# Designing an antibody Fv against a DUF695 protein

The target is a DUF695 domain-containing protein from Variovorax sp. 770b2.

Target sequence: MYRFLKEFAPGFDKATQPERFTIVWKYQGNRGMPAIAEREHMDAMEDALETADGTGSSVTPVIVSTGNNVRQWIYYVQSRQEFVDRLKVTLQKMPGLPLEVRSERDPEWKTYEAFKASVRD

Starting Fv, numbered sequentially along each chain: VH: QVQLVQSGAEVKKPGSSVKVSCKASGGSGGLYQISWVRQAPGQGLEWMGSIIPILDFANYAQKFQGRVTITADESTSTAYMELSSLRSEDTAVYYCARLVRTGLDHWGQGTLVTVSS VL: DIQMTQSPSSVSASVGDRVTITCRASQGFSSFFNWYQQKPGKAPKLLIYAANKLQSGVPSRFSGSGSGTDFTLTISSLQPEDFATYYCQQNYGYSTFGQGTKVEIK

Modelled complex:
């Protein structure tokens, strides 16, 4: 199961958001899907992160995938450090979440473009 | 293979602090999430806290809140645990362990901290 | 505040016996429920993760079961190398270990 960003505003330049963050929540669910209570915590974390006082640098949520006992969130961001700070504020409000976080530079959005190509059929 | 190597044994006086290091070497996965677990002589395992290293963000067991500080340095693949205001009951072996799936799959060798008056 | 009640506190058993250890959690998720083996002077070793998943390199005589608040570790045919202390753990956000179960060879 997945959600992904399909369309962009006219003039959107992916190169302005070259830092790719991957947030991973591993679980042991039913047929690879999380229990309702755990999914509600995942959704609450996502909502808090995306509605944080983020009037700073640009952040674009591009992919959310859930299945095979893992949920992943993929963001492309303008400022690595400002996104780290936003995530820390979010986690201070929601302590104890079982998260792994990674970042890499991906100025060409290769991960997003490969995903988008794989789901067109 | 990932290995977690901890700093050596320490002897401390009551009221002092100790800082134990845990360096990840080998493998390609980095630190991911590191937990600190202690074990007093003849006693069970006790979780102290964990850290998400890229964020330098830690959660602590309520018992240790205010006395423990867990930090990480991604550039050296090293996590740290500092315990302050030491008491004799803090005498224990202190372990670091790495989370991969939902369990602590790799453990350091342990660091004995002895607090004696 | 999660509480973990592990029983029995010790077991004396013979080689070849089936050994069963139980753990009750006051709350938590089975996807984060784990079992560890610890031998004297050694760090703990992960045996079972997510209630019933066997860690790589662990013999198949070890198995885990349970859900919700009640979990079981079973050793189907005890071997001499299995005498150790066993711990359950709930590892969701804030973690808690059980008190331990010492398995001694009779």
């Amino acid at each position: 199961m997945y959600r992904f960003l399909k369309e962009f505003a006219p003039g959107f330049d992916k190169a302005t958001q070259p830092e790719r963050f991957t947030i991973v929540w591993k679980y042991q669910g039913n047929r690879g899907m999380p229990a309702i209570a755990e999914r509600e915590h995942m959704d609450a974390m996502e909502d808090a992160l995306e509605t944080a006082d983020g009037t700073g640098s640009s952040v674009t949520p591009v992919i959310v995938s859930t299945g095979n006992n893992v949920r992943q969130w993929i963001y492309y961001v303008q400022s690595r450090q400002e996104f780290v700070d936003r995530l820390k504020v979010t986690l201070q409000k929601m302590p104890g979440l079982p998260l792994e976080v990674r970042s890499e530079r991906d100025p060409e959005w290769k991960t997003y473009e490969a995903f988008k190509a794989s789901v067109r059929d | 293979q990932v290995q977690l190597v901890q700093s050596g044994a320490e002897v401390k006086k009551p009221g002092s602090s100790v800082k134990v290091s845990c360096k990840a070497s080998g493998g390609s996965g980095g630190l991911y999430q590191i937990s600190w677990v202690r074990q007093a002589p003849g006693q069970g395992l006790e979780w102290m806290g964990s850290i998400i290293p890229i964020l330098d963000f830690a959660n602590y067991a309520q018992k240790f809140q205010g006395r423990v500080t867990i930090t990480a340095d991604e550039s050296t693949s090293t996590a740290y645990m500092e315990l302050s205001s030491l008491r004799s009951e803090d005498t224990a072996v202190y372990y670091c362990a790495r989370l991969v799936r939902t369990g602590l799959d790799h453990w350091g060798q342990g660091t004995l901290v002895t607090v004696s008056s | 505040d999660i509480q973990m009640t592990q029983s029995p506190s010790s077991v004396s058993a013979s080689v070849g016996d089936r050994v069963t250890i139980t753990c009750r959690a006051s709350q938590g998720f089975s996807s984060f429920f784990n079992w560890y083996q610890q031998k004297p002077g050694k760090a703990p070793k992960l045996l079972i993760y997510a209630a019933n998943k066997l860690q790589s390199g662990v013999p198949s005589r070890f198995s885990g079961s349970g859900s919700g608040t009640d979990f079981t570790l079973t050793i189907s045919s005890l071997q001499p190398e299995d005498f150790a202390t066993y711990y359950c753990q709930q590892n969701y956000g804030y973690s808690t270990f059980g008190q331990g179960t010492k398995v001694e060879i009779k």

All structures and binding effects described here are computed, and none is measured.

## Trial 1: heavy-chain phenylalanine 57 to tryptophan and asparagine 59 to threonine; light-chain lysine 53 to threonine

Heavy-chain Phe57 rests against target Leu91 and Gln92, while the other two residues only graze the target. Do these replacements leave binding unchanged?

Prediction: No, binding goes down, and the parent sequence stays. No reliable pose emerges. Tryptophan may be too bulky here, though its effect is not isolated.

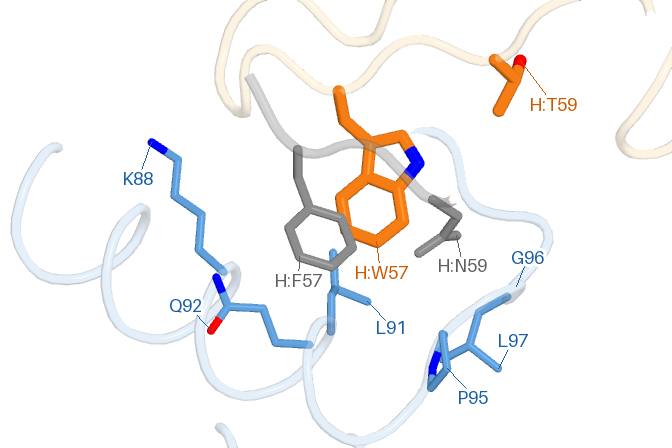
Heavy-chain phenylalanine 57 to tryptophan and asparagine 59 to threonine (old gray, new orange), with target Leu91, Gln92 and Gly96 (blue). Only one of the repeated predictions is pictured each time, with dashes for its possible hydrogen bonds; the text follows the consensus of the predictions, so the two can differ.

## Trial 2: heavy-chain aspartate 56 to phenylalanine; light-chain alanine 50 to threonine and tyrosine 94 to methionine

Heavy-chain Asp56 brushes target Lys88. Light-chain Ala50 meets target Gln28, and light-chain Tyr94 covers target Pro95 and Gly96. How do these replacements alter the interaction?

Prediction: It is greatly diminished, so they are dropped. The binder's placement is uncertain, but losing a flat ring against proline may contribute.

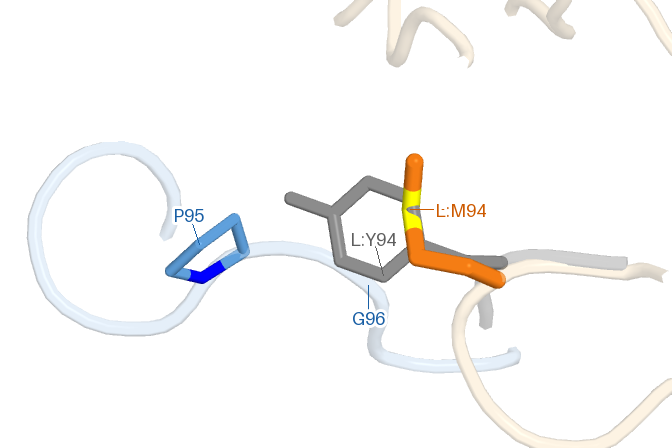
Light-chain tyrosine 94 to methionine, with target Pro95 and Gly96.

## Trial 3: heavy-chain tyrosine 32 to arginine and isoleucine 54 to leucine; light-chain lysine 53 to arginine

Heavy-chain Ile54 lies along the target strand from Val101 to Ser103, and the other two make marginal contact. What would you expect from these replacements?

Prediction: Expect much weaker binding, and none is kept. Without a dependable pose, the contacts cannot explain why.

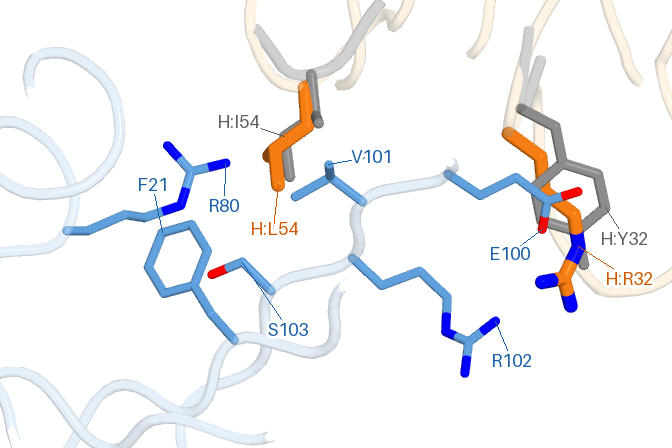
Heavy-chain isoleucine 54 to leucine and tyrosine 32 to arginine, with target Glu100 through Ser103.

## Trial 4: heavy-chain leucine 55 to aspartate and valine 100 to serine; light-chain phenylalanine 29 to tyrosine

Heavy-chain Leu55 nestles among target Val84, Leu87 and Val101. The others touch little or nothing. Do these replacements leave binding unchanged?

Prediction: No, binding falls sharply, and the parent sequence stands. The pose is unresolved, plausibly because burying a charge in a hydrophobic patch is costly.

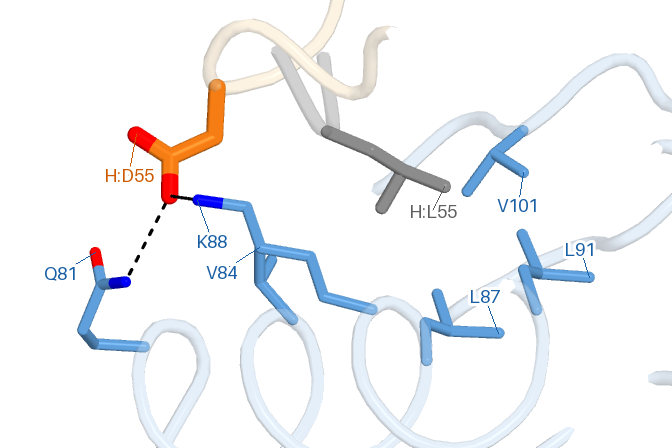
Heavy-chain leucine 55 to aspartate, with target Val84, Leu87 and Val101.

## Trial 5: light-chain serine 31 to glutamine

Light-chain Ser31 touches target Tyr27 and Gln28, hydrogen-bonding to the latter's backbone. How does this replacement alter the interaction?

Prediction: It is greatly enhanced, and this becomes the parent sequence. Light-chain Gln31 lies against target Gln28 and hydrogen-bonds to it through its own backbone.

Elsewhere, target Arg80 gains a salt bridge with heavy-chain Glu74 and contact with heavy-chain Ile54, while heavy-chain Asn59 bonds to the backbone of target Gly96. Light-chain Phe32 and Ala50 lose some packing. The longer side chain probably helps by reseating the whole Fv.

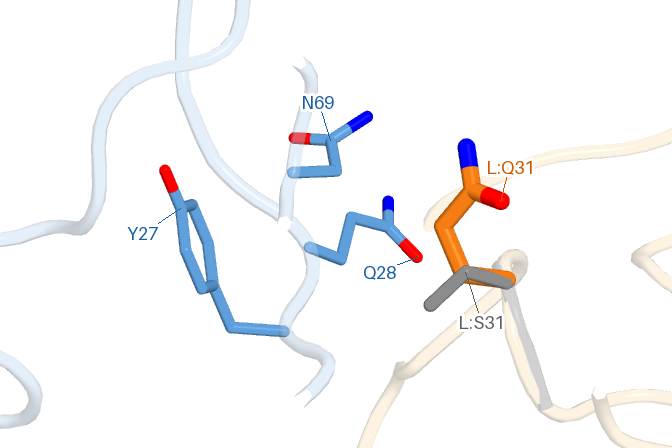
Light-chain serine 31 to glutamine, with target Tyr27 and Gln28.

## Trial 6: heavy-chain leucine 99 to arginine

Heavy-chain Leu99 has no lasting contact with the target. What would you expect from arginine here?

Prediction: Expect weaker binding, so leucine stays. Arginine finds no steady partner either. Light-chain Phe32 regains target Pro98, but hydrogen bonds to target Lys26 and Gln28 disappear, suggesting an indirect cost.

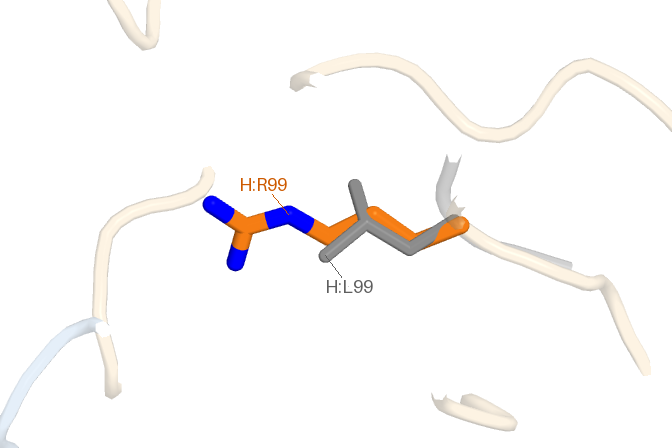
Heavy-chain leucine 99 to arginine, with no target residue near enough to draw.

## Trial 7: heavy-chain arginine 101 to tryptophan; light-chain glutamine 31 to phenylalanine and glycine 93 to tyrosine

The backbones of heavy-chain Arg101 and light-chain Gln31 hydrogen-bond to target Lys26 and Gln28, respectively. Light-chain Gly93 skims target Gly96 through Pro98. Do these replacements leave binding unchanged?

Prediction: No, binding drops steeply, and they are discarded. No convincing pose remains; the aromatic rings may crowd places where the chains approach closely.

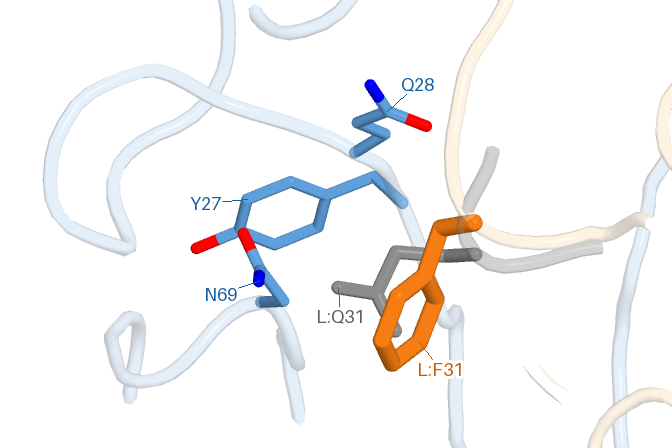
Light-chain glutamine 31 to phenylalanine, with target Tyr27 and Gln28.

## Trial 8: heavy-chain leucine 55 to phenylalanine; light-chain glycine 93 to asparagine and tyrosine 94 to valine

Heavy-chain Leu55 occupies the hydrophobic patch, its backbone bonding to target Lys88. Both light-chain residues adjoin target Gly96. How do these replacements alter the interaction?

Prediction: It is much diminished, so the parent sequence holds. The pose is uncertain. Overfilling the patch and disturbing the light-chain loop are both possible causes.

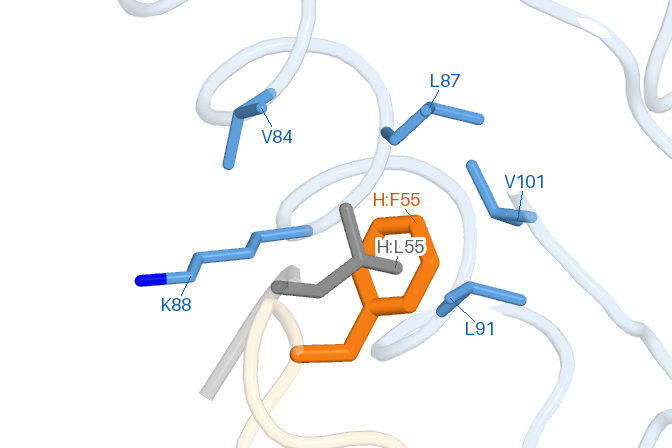
Heavy-chain leucine 55 to phenylalanine, with target Val84, Leu87, Lys88 and Val101.

## Trial 9: heavy-chain isoleucine 54 to asparagine and phenylalanine 57 to valine; light-chain phenylalanine 32 to leucine

Heavy-chain Ile54 contacts target Arg80 and Val101 through Ser103, and heavy-chain Phe57 covers target Leu91 and Gln92. Light-chain Phe32 meets target Lys26 and Tyr27. What would you expect from replacing them?

Prediction: Expect far weaker binding, and nothing carries forward. The binder cannot be placed reliably, perhaps because it gives up so much nonpolar surface at once.

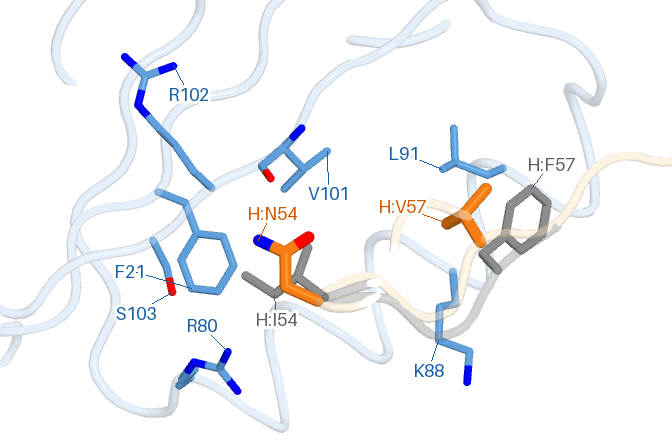
Heavy-chain isoleucine 54 to asparagine and phenylalanine 57 to valine, with target Arg80, Leu91 and Val101.

## Trial 10: heavy-chain glutamine 33 to phenylalanine

Heavy-chain Gln33 hydrogen-bonds to the backbone of target Leu99. Does this replacement leave binding unchanged?

Prediction: No, binding goes far down, so glutamine remains. There is no trustworthy pose. Phenylalanine's ring cannot make that bond and probably leaves a polar backbone group unsatisfied.

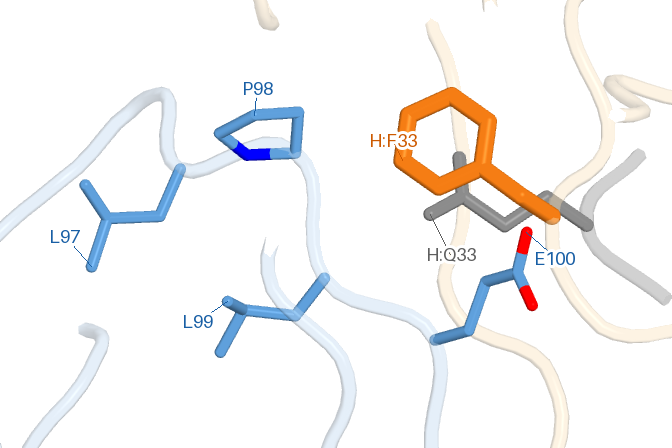
Heavy-chain glutamine 33 to phenylalanine, with target Leu97 through Glu100.

## Trial 11: heavy-chain leucine 31 to serine and tyrosine 32 to histidine; light-chain lysine 53 to threonine

None of these residues consistently touches the target in the parent sequence. How do the replacements alter the interaction?

Prediction: It is enhanced, and all three join the parent sequence. Heavy-chain Ser31 just reaches target Val101, and light-chain Gln31 gains a hydrogen bond to the backbone of target Tyr27. The benefit seems indirect, and the contacts do not identify its source.

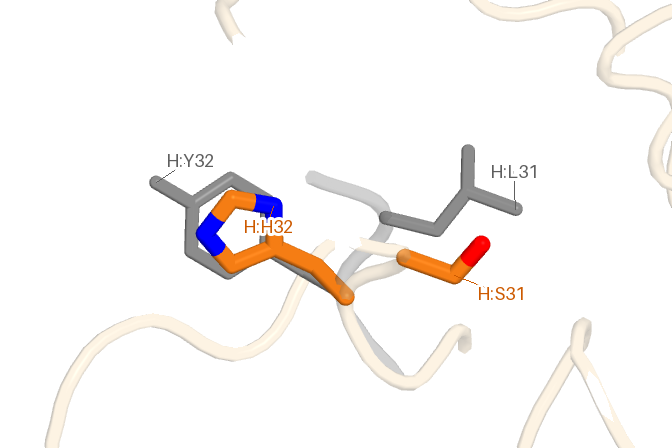
Heavy-chain leucine 31 to serine and tyrosine 32 to histidine, with no target residue near enough to draw.

## Trial 12: heavy-chain leucine 99 to arginine and valine 100 to aspartate; light-chain phenylalanine 29 to tyrosine

Neither heavy-chain residue has a steady target partner, and light-chain Phe29 only brushes target Gln28. What would you expect from these replacements?

Prediction: Expect stronger binding, and all three carry forward. Heavy-chain Arg99 rests on target Pro98, and heavy-chain Asp100 forms a salt bridge with target Lys26 despite the like charge of target Glu100 nearby. Light-chain Tyr29 makes no lasting contact.

Heavy-chain Ser31, His32 and Gln33 gain contacts with target Val101, Glu100 and Leu97, respectively, although some hydrogen bonds to target Lys26 and Gln28 vanish. Since the arginine alone is unfavorable in trial 6, its effect may depend on its neighbors, or be outweighed by them.

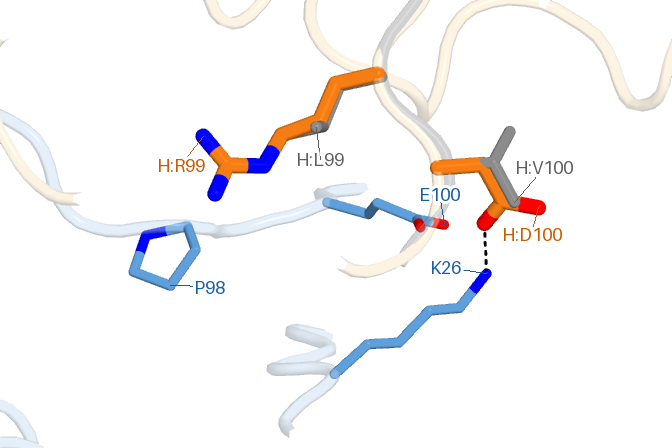
Heavy-chain valine 100 to aspartate and leucine 99 to arginine, with target Lys26, Pro98 and Glu100.

## Trial 13: heavy-chain phenylalanine 57 to lysine; light-chain phenylalanine 32 to tryptophan and alanine 50 to lysine

Heavy-chain Phe57 covers target Lys88, Leu91 and Gln92. Light-chain Phe32 meets target Glu38 and Pro98, and light-chain Ala50 meets target Gln28. Do these replacements leave binding unchanged?

Prediction: No, binding declines greatly, and they are set aside. Light-chain Trp32 reaches target His41 and Gly96, and light-chain Lys50 forms a salt bridge with target Glu38. However, the pose shifts, heavy-chain Lys57 hardly reaches the helix, and heavy-chain Gln33 loses its bonds to the target backbone. These losses likely outweigh the gains.

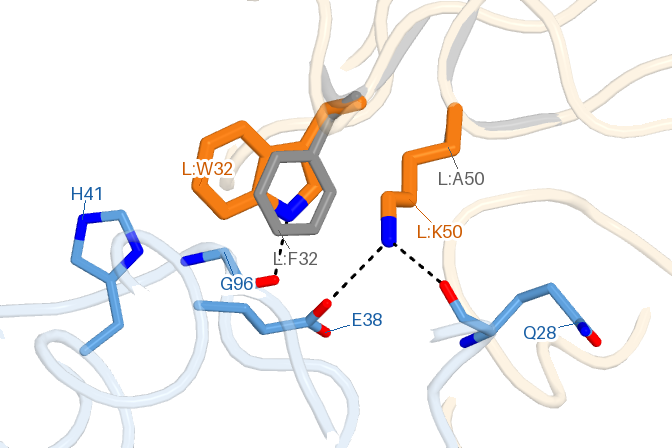
Light-chain phenylalanine 32 to tryptophan and alanine 50 to lysine, with target Gln28, Glu38, His41 and Gly96.

## Trial 14: heavy-chain histidine 32 to aspartate

Heavy-chain His32 sits against target Glu100. How does this replacement alter the interaction?

Prediction: It is severely diminished, so histidine stays. Aspartate puts a negative charge beside target Glu100, and hydrogen bonds to target Val101 and Gly96 are lost. Repulsion is the likely cause.

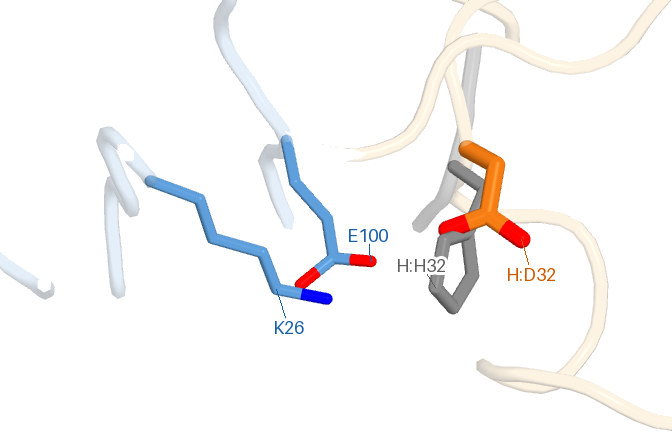
Heavy-chain histidine 32 to aspartate, with target Lys26 and Glu100.

## Trial 15: heavy-chain isoleucine 54 to valine and leucine 55 to valine; light-chain threonine 53 to serine

The heavy-chain pair spans the target's strand and helix around Val101 and Leu87, while light-chain Thr53 grazes target Gln28. What would you expect from these replacements?

Prediction: Expect roughly unchanged binding, and the parent sequence is retained. Both valines still touch target Val101, and heavy-chain Val55 also meets target Leu87 and Lys88. Smaller aliphatic side chains apparently suffice.

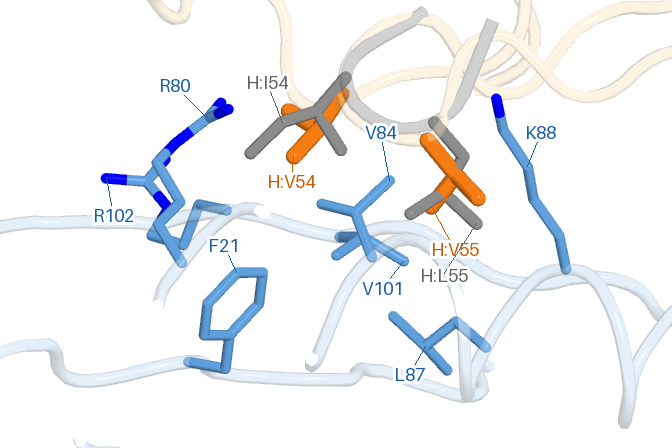
Heavy-chain isoleucine 54 to valine and leucine 55 to valine, with target Leu87, Lys88 and Val101.

## What the target wants from a binder

The best design comes from trial 12, includes the replacements from trials 5 and 11, and is predicted to bind far better than the starting Fv.

Final sequence: VH: QVQLVQSGAEVKKPGSSVKVSCKASGGSGGSHQISWVRQAPGQGLEWMGSIIPILDFANYAQKFQGRVTITADESTSTAYMELSSLRSEDTAVYYCARRDRTGLDHWGQGTLVTVSS VL: DIQMTQSPSSVSASVGDRVTITCRASQGYSQFFNWYQQKPGKAPKLLIYAANTLQSGVPSRFSGSGSGTDFTLTISSLQPEDFATYYCQQNYGYSTFGQGTKVEIK

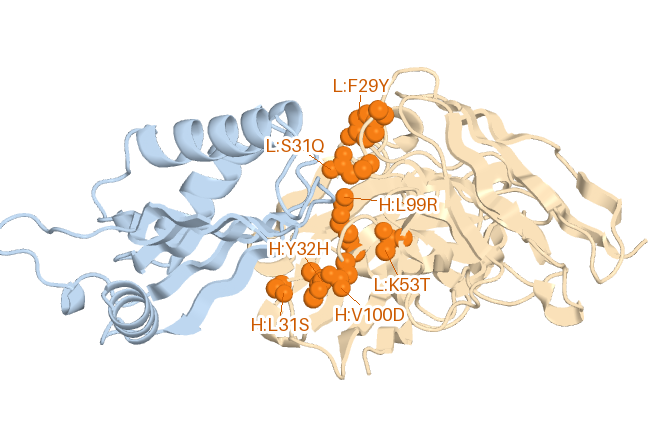
The final complex, with the target pale blue, the binder pale orange and the side chains that differ from the start as orange spheres.

The predictions favor aliphatic side chains at heavy-chain 54 and 55, around target Val101, and phenylalanine at heavy-chain 57 against the helix. Single replacements support glutamine at heavy-chain 33, which bonds to the target backbone, and at light-chain 31, which ends up hydrogen-bonded to target Glu38.

Heavy-chain Ser31, His32, Arg99 and Asp100 are favored within groups of replacements. Heavy-chain Glu74 and Asp100 pair with target Arg80 and Lys26, while aromatic light-chain Phe32, Tyr92 and Tyr94 cover the target loop from Pro95 to Pro98.

The predictions argue against aspartate at heavy-chain 32 and phenylalanine at heavy-chain 33. With less certainty, since those replacements come in groups, they also disfavor polar or bulkier side chains at heavy-chain 54, 55 and 57, and enlarging light-chain Gly93.